Student: What stands out at this site on alkyl hydroperoxide reductase C from Anaeromyxobacter?

Tutor: A proline in the target's tail loop, which several side chains of the starting minibinder lean against.

Student: The target sequence is MASILDRAPDFKLRAVRGRGEPVEVSLSALAGRWGVLLFYPRDFTAVCPTEVLELSKRMPELRALGAEAIGISVDDLDTHRRWIEEKLGEVAFPLAADPDRAVSRAYGALLEREGVAARATFVVDPEGVVQYAAFHNLRVGRSISEIVRVLEALETGEKAPAEWRPGAPTLGR

The binder, with two helices, starts as SEELKKIYEETQMILYLQKKAILLEIAAQEEKNPNSKELFRLQKQVIAIFNELRREAHDIYQELEAAQ

Computed backbone of the complex, before any changes:
Amino acid sequence: MASILDRAPDFKLRAVRGRGEPVEVSLSALAGRWGVLLFYPRDFTAVCPTEVLELSKRMPELRALGAEAIGISVDDLDTHRRWIEEKLGEVAFPLAADPDRAVSRAYGALLEREGVAARATFVVDPEGVVQYAAFHNLRVGRSISEIVRVLEALETGEKAPAEWRPGAPTLGR
Amino acid sequence: SEELKKIYEETQMILYLQKKAILLEIAAQEEKNPNSKELFRLQKQVIAIFNELRREAHDIYQELEAAQ
Repeated sequence: MASILDRAPDFKLRAVRGRGEPVEVSLSALAGRWGVLLFYPRDFTAVCPTEVLELSKRMPELRALGAEAIGISVDDLDTHRRWIEEKLGEVAFPLAADPDRAVSRAYGALLEREGVAARATFVVDPEGVVQYAAFHNLRVGRSISEIVRVLEALETGEKAPAEWRPGAPTLGR
Repeated sequence: SEELKKIYEETQMILYLQKKAILLEIAAQEEKNPNSKELFRLQKQVIAIFNELRREAHDIYQELEAAQ
């Protein structure tokens, strides 16, 4: 299980963004940048595409903060490719295939009975440490605005009070 | 004072908006030149500069509040 303030488990997965050749993604390749890991249950469903498309839309904001994103599900690479082609269009971050479920399990994101990943979000800092972990019920899509808010707050290196919004004062170090 | 607090909050927002505008432009240039080490260093420098400016504004506000 990936826990706050622990080193995030490394991984190496095949991934796609669009029609181009598959790429390999890893946590270690993100060193020096923030990593937003978006675990989700399954391609070709109702809630998952709304999350993926909203994150894709917000990727310029993440990149401006020195962050990258990886979507992870138990679907195989061909299923990711078909989903992009048939439903999503090109996405602004790679969709990684975890058909062995090994990465989802290592993060504690795998729902063992259901055989799919939960709606689990991890923010990993440039040094590879987990700074945010959140889990949603499968029926409730995640707020990408909250992920961006948390990333903005973490980037300050300071104490952000409850209901903090980017641009508001912090409480200092 | 309420006026001092408002000025401070506006200062923090201005610094954030300027930082965000510059970082968004750097990100746009990175799309044209993927893996540019220079743009990555610049991004880190901008973040560091604005974090320092925001800290100094915080410290000034604290001193002015204490003087009242």

Tutor: That proline is the target's Pro169. Every structure and outcome here is a computer prediction, not a measurement.

Student: Take the binder mutations Leu24→Tyr, Phe40→Glu, Ile47→Arg and Arg54→Lys. Leu24 touches the target's Ala64, Phe40 its Gly32 and Arg33, and Ile47 its Glu155, while Arg54 has no steady partner. Good idea or bad?

Tutor: Bad idea; predicted binding drops sharply. No reliable pose emerges. Two greasy contact residues become charged, which may spoil the packing.

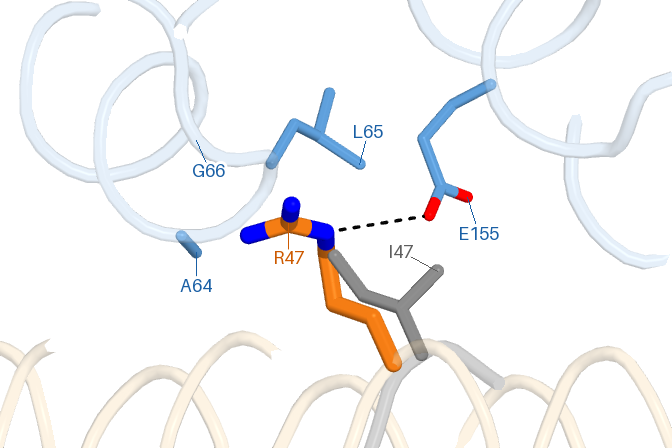
Ile47→Arg near the target's Ala64, Leu65 and Glu155, with the old side chain gray, the new one orange and target residues blue. The close-ups each come from a single predicted structure, whose polar contacts are dashed; some don't hold up in repeat predictions, and the text doesn't count them.

Student: Do Leu23→Phe, Phe40→Asp and Lys44→His leave binding intact? Leu23 rests on the target's Ala64, Phe40 on Gly32 and Arg33, and Lys44 grazes Gly32.

Tutor: No, they severely impair predicted binding. The binder cannot be placed with confidence. Perhaps phenylalanine is too bulky against Ala64, though the other mutations could be responsible.

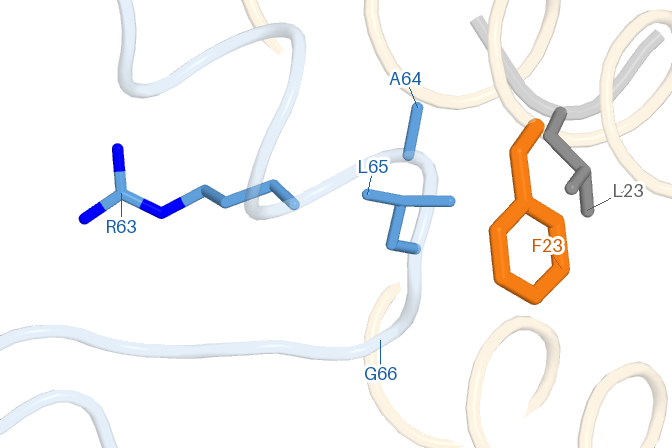
Leu23→Phe beside the target's Arg63, Ala64 and Leu65.

Student: Explain what Tyr8→Trp, Glu9→Ser, Tyr16→Ile and Arg54→Tyr do. Tyr8 and Glu9 touch the target's Pro169. Tyr16 hydrogen-bonds to its Glu152 and lies on Pro166 and Gly167; Arg54 is free.

Tutor: They greatly weaken predicted binding, and the pose is uncertain. Isoleucine has neither a flat ring nor a hydroxyl, so losing the tyrosine is one plausible cause.

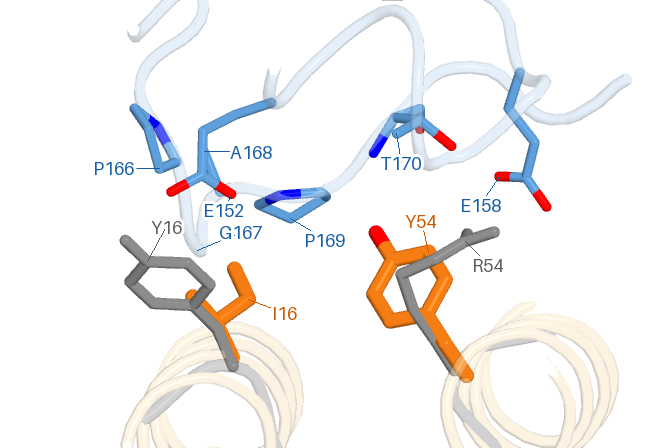
Arg54→Tyr and Tyr16→Ile, overlaid on the parent's pose, near the target's Glu152, Glu158 and Pro166.

Student: True or false: Tyr16→Phe, Glu30→Asp, Arg54→His and Arg55→Asn strengthen binding. Tyr16 bonds to the target's Glu152, Glu30 pairs with its Arg33, Arg54 is free, and Arg55 pairs with Glu158 beside Arg173.

Tutor: False; predicted binding gets far weaker. With no dependable pose, I can only suggest that disturbing several polar contacts at once costs too much.

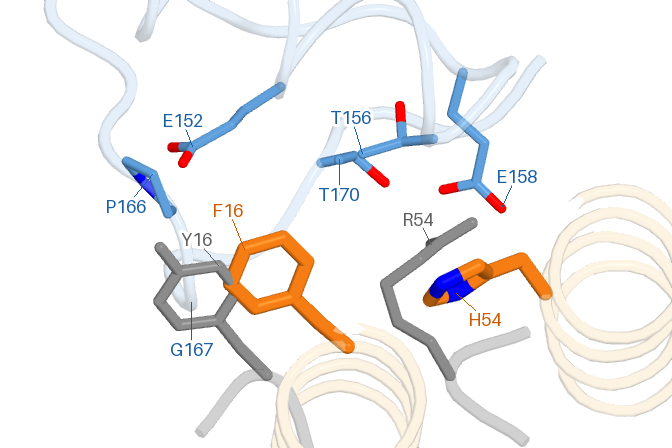
Tyr16→Phe and Arg54→His near the target's Glu152, Thr156 and Pro166.

Student: Is the variant with Tyr16→Phe, Ala27→Val, Gln43→His and Ile47→Met stronger or weaker than the parent sequence? Tyr16 bonds to the target's Glu152, Ala27 touches Arg63 and Ala64, Gln43 bonds to Arg63's backbone, and Ile47 touches Glu155.

Tutor: Stronger, by prediction, so it becomes the parent sequence. Phe16 loses the hydrogen bond but stays on the target's Pro166 and Gly167, and Val27 keeps alanine's partners. His43 bonds to the backbones of both Arg63 and Ala64, and flexible Met47 reaches Leu65 too. The binder's Arg54 gains the target's Thr156, while Phe40 loses its contacts. A closer fit around Ala64 probably helps, though no single mutation can be credited.

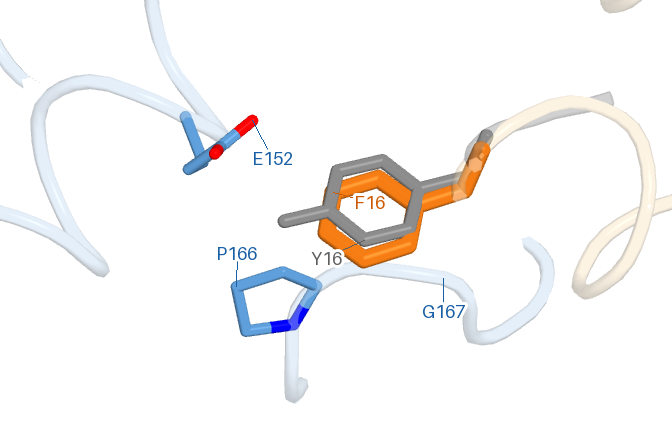
Tyr16→Phe beside the target's Glu152, Pro166 and Gly167.

Student: Would Gln12→Leu, Phe16→Tyr and His58→Asn change binding? Gln12 now only brushes the target's Gly167 and Pro169, Phe16 lies on Pro166 and Gly167, and His58 touches Gly172.

Tutor: Yes, the variant is expected to bind more strongly, and all three carry forward. Leu12 settles on the target's Pro169, Tyr16 recovers Glu152, and Asn58 hydrogen-bonds to Thr170's side chain and backbone. The binder's Tyr61 also meets Pro169, and its Gln62 engages Thr170 and Leu171. The tail seems better held, with nonpolar groups on the proline and amides at the threonine.

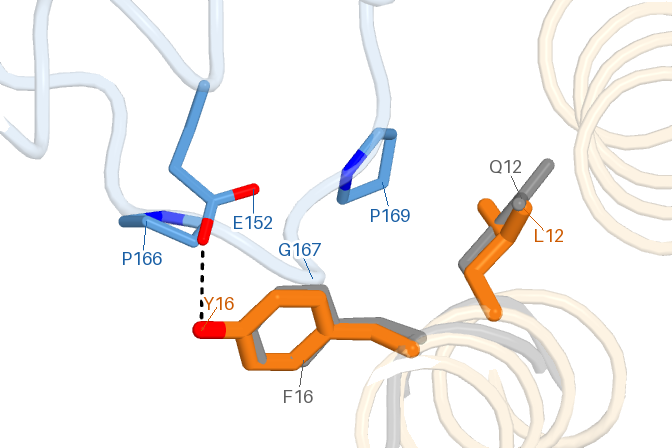
Phe16→Tyr and Gln12→Leu near the target's Glu152, Pro166 and Pro169.

Student: What about Leu12→Met, Leu23→His and Tyr61→Met, good idea or bad? Leu12 and Tyr61 both contact the target's Pro169, and Leu23 its Ala64.

Tutor: Bad idea; modelled affinity falls steeply, with no trustworthy pose. Both of the proline's partners change, and a polar ring may suit Ala64's methyl group poorly.

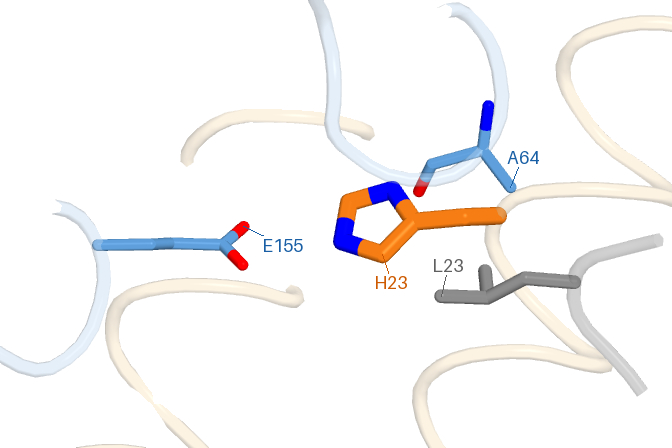
Leu23→His near the target's Ala64 and Glu155.

Student: Does binding survive His43→Gln, Asn58→Tyr and Gln62→Lys? His43 bonds to the target's Arg63 and Ala64, Asn58 and Gln62 bond to its Thr170, and Gln62 also touches Leu171.

Tutor: Not fully; predicted binding is impaired. Gln43 keeps both backbone bonds, though not the packing on Ala64. Tyr58 and Lys62 find no lasting partner, and the binder's Tyr61 leaves Pro169. Releasing the target's tail is the likely cost.

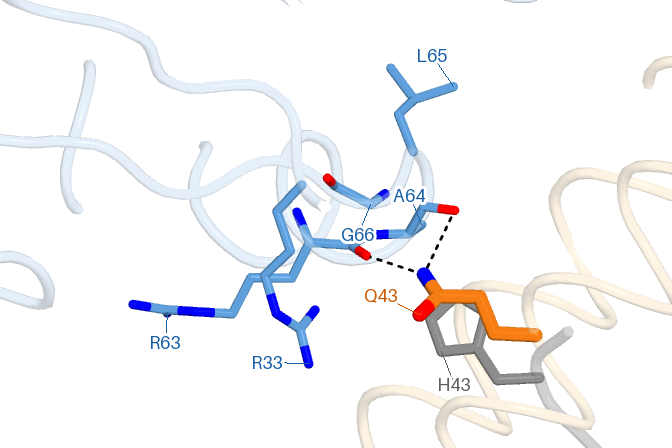
His43→Gln beside the target's Arg63, Ala64 and Leu65.

Student: Explain the effect of Leu12→Phe, His43→Glu, Lys44→Ala and Arg54→Asn. Leu12 sits on the target's Pro169, His43 bonds to Arg63 and Ala64, Lys44 skims Gly32, and Arg54 holds Thr156 and Glu158.

Tutor: They badly impair computed binding, leaving the pose unresolved. Charged glutamate cannot donate hydrogen bonds to backbone carbonyls as histidine can, and asparagine cannot form a salt bridge. Either could matter.

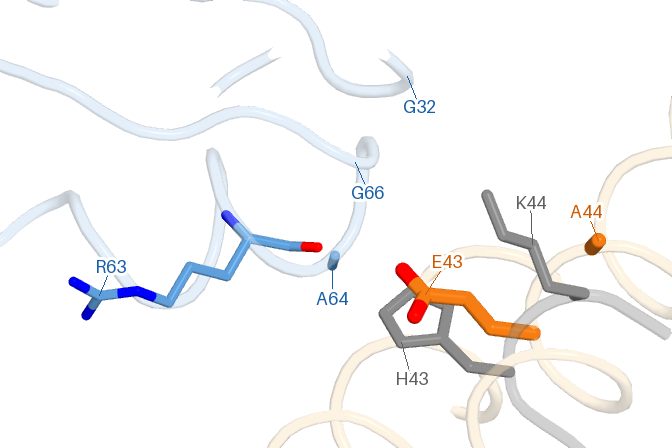
His43→Glu and Lys44→Ala near the target's Gly32, Arg63 and Ala64.

Student: True or false: Lys19→Glu, Leu23→Glu, Met47→Ile and Arg54→Trp strengthen binding. Lys19 pairs with the target's Glu155, Leu23 touches Ala64, Met47 touches Leu65 and Glu155, and Arg54 holds Thr156 and Glu158.

Tutor: False; predicted binding is much weaker, and no convincing pose appears. Adding two acids and removing two bases probably creates repulsion from this glutamate-rich surface.

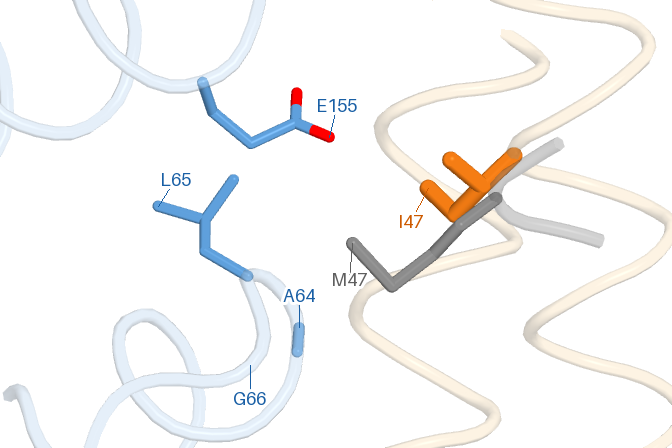
Met47→Ile, overlaid on the parent's pose, near the target's Leu65 and Glu155.

Student: Is a variant with Met13→Glu, Tyr16→Thr and Arg54→Asn stronger or weaker? Met13 lies on the target's Gly167, Tyr16 spans Glu152, Pro166 and Gly167, and Arg54 holds Thr156 and Glu158.

Tutor: Far weaker, as modelled. Glu13 hardly reaches the target's Gly167, Thr16 keeps the loop but loses Glu152, and Asn54 has no steady contact. The shorter side chains apparently cannot reach the target's glutamates.

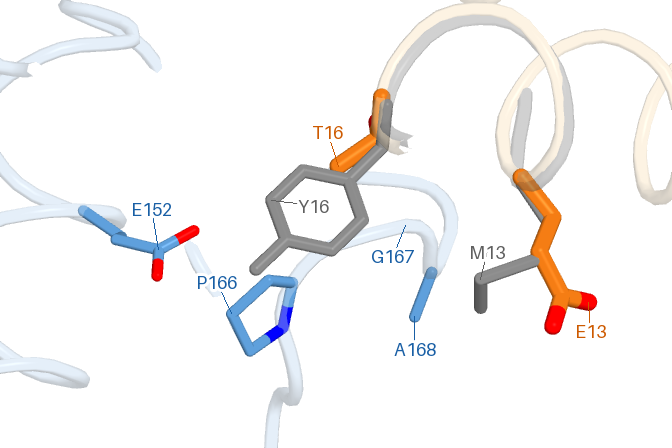
Tyr16→Thr and Met13→Glu near the target's Glu152, Pro166 and Gly167.

Student: Would Lys5→Leu, Ile14→Thr, Ile49→Thr and Ile60→Glu make any difference? None of those binder residues steadily touches the target.

Tutor: Yes, predicted binding is stronger, and this is the new parent sequence. The new residues stay off the target too, and the binder's Arg54 even loses its hydrogen bond to the target's Thr156. The contacts don't explain the gain.

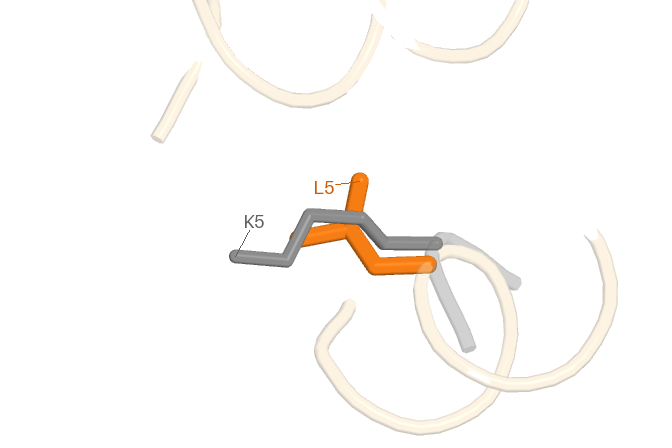
Lys5→Leu, with no target residue close enough to draw.

Student: Good idea or bad: Leu12→Phe, Tyr16→Gln, His43→Ile and Arg55→Asp? Leu12 touches the target's Pro169, Tyr16 its Glu152 and loop, and His43 its Arg63 and Ala64. Arg55 sits near the like-charged Arg173.

Tutor: Bad idea; predicted binding plunges. Phe12 keeps the target's Pro169, and Gln16 still bonds to Glu152, but Ile43 loses both backbone bonds. Asp55 pairs with Arg173 yet lies near Glu158, swapping one repulsion for another. Losing the histidine's bonds and the tyrosine's ring may outweigh the new salt bridge.

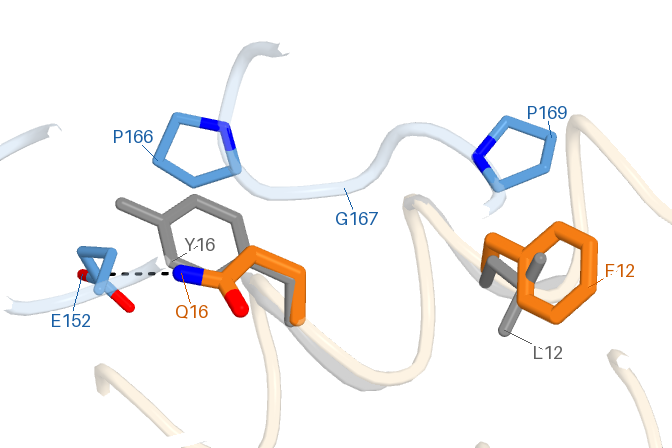
Tyr16→Gln and Leu12→Phe near the target's Glu152, Pro166 and Pro169.

Student: Do Tyr16→Trp, Arg54→Glu, Arg55→Trp and Gln62→Leu leave binding intact? Tyr16 bonds to the target's Glu152, Arg54 contacts Thr156 and Glu158, Arg55 neighbours Arg173, and Gln62 holds Thr170 and Leu171.

Tutor: No, computed binding declines. Trp16 preserves tyrosine's contacts, and Trp55 bonds to the target's Thr156 backbone while lying against Glu158 and Arg173. But Glu54 forfeits the salt bridge, and Leu62 keeps only Leu171. Those polar losses are the likelier explanation.

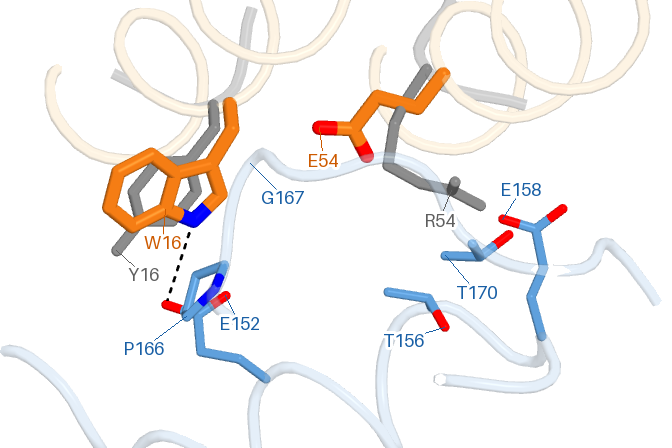
Tyr16→Trp and Arg54→Glu near the target's Glu152, Glu158 and Pro166.

Student: Explain what Tyr16→Asn, Glu31→Ile and Arg55→Lys do. Tyr16 covers the target's Glu152, Pro166 and Gly167, Glu31 grazes Arg63, and Arg55 is near Arg173.

Tutor: They greatly reduce predicted binding. Asn16 loses Glu152 and scarcely meets the loop, Ile31 has no partner, and Lys55 just brushes the target's Glu158. Since the other two positions contributed few contacts, losing the large ring is the main suspect.

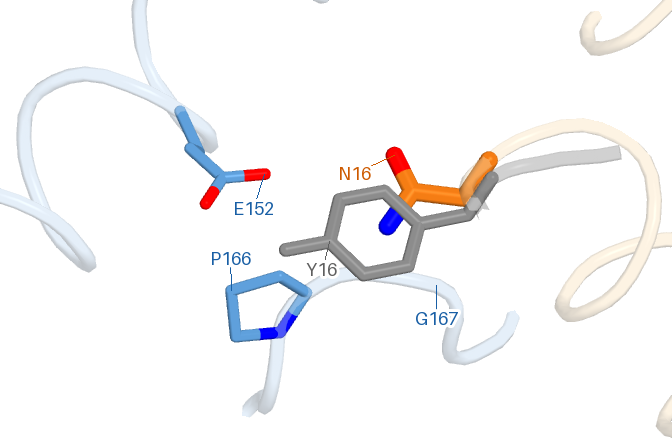
Tyr16→Asn beside the target's Glu152, Pro166 and Gly167.

Student: True or false: Tyr16→Phe, Leu23→Thr, Met47→Asp and Gln62→Lys strengthen binding. Tyr16 bonds to the target's Glu152, Leu23 touches Ala64, Met47 touches Leu65 and Glu155, and Gln62 holds Thr170 and Leu171.

Tutor: False; predicted binding gets far weaker, without a credible pose. Phe16 appeared in an improved variant earlier, so I suspect the others more, especially an aspartate facing the target's Leu65 and Glu155.

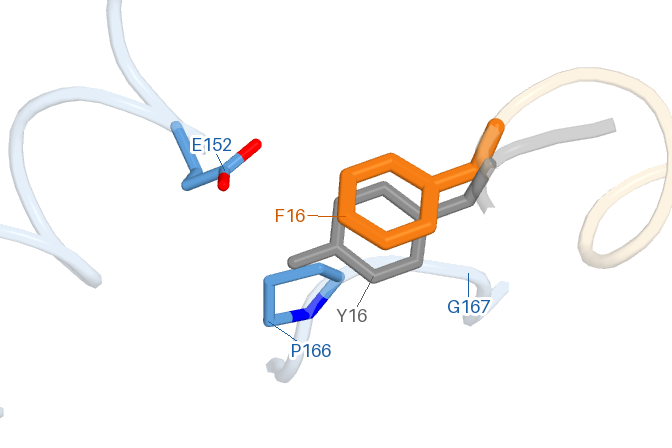
Tyr16→Phe near the target's Glu152, Pro166 and Gly167.

Student: Which design comes out best?

Tutor: The parent sequence carrying Lys5→Leu, Gln12→Leu, Ile14→Thr, Ala27→Val, Gln43→His, Ile47→Met, Ile49→Thr, His58→Asn and Ile60→Glu. It is predicted to bind far better than the start, with a confidently modelled interface.

Its sequence is SEELLKIYEETLMTLYLQKKAILLEIVAQEEKNPNSKELFRLHKQVMATFNELRREANDEYQELEAAQ

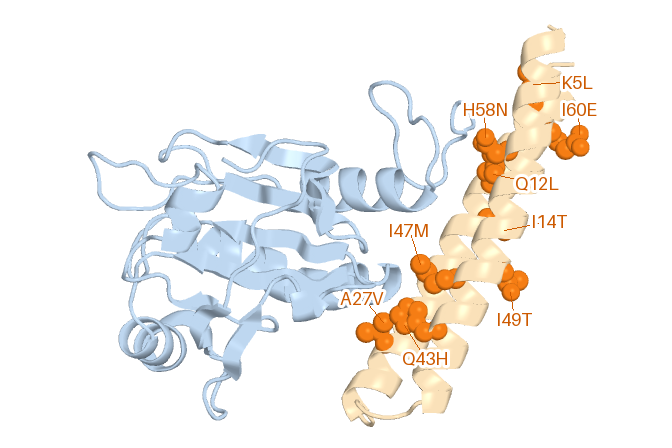
The final complex, with the target pale blue, the binder pale orange and side chains that differ from the start as orange spheres.

Student: So what does this target want from a binder?

Tutor: Along the target's tail, the predictions favor the binder's Leu12 and Tyr61 on Pro169, Met13 on Gly167, and the amides Asn58 and Gln62 at Thr170. They favor an aromatic ring at binder position 16 over Pro166 and Gly167, preferably one that also bonds to Glu152.

Around the target's Ala64, they favor the binder's nonpolar Leu23, Leu24, Val27 and Met47, with His43 bonding to the backbone. The binder's Lys19, Lys20 and Arg54 supply positive charge for the target's Glu155, Glu61 and Glu158, respectively.

Because the mutations came in groups, each preference is an inference. Still, the predictions argue against small side chains at binder position 16, acids at 19, 43, 47 or 54, polar or bulkier replacements for Leu23, and giving up the amides that hold the target's Thr170.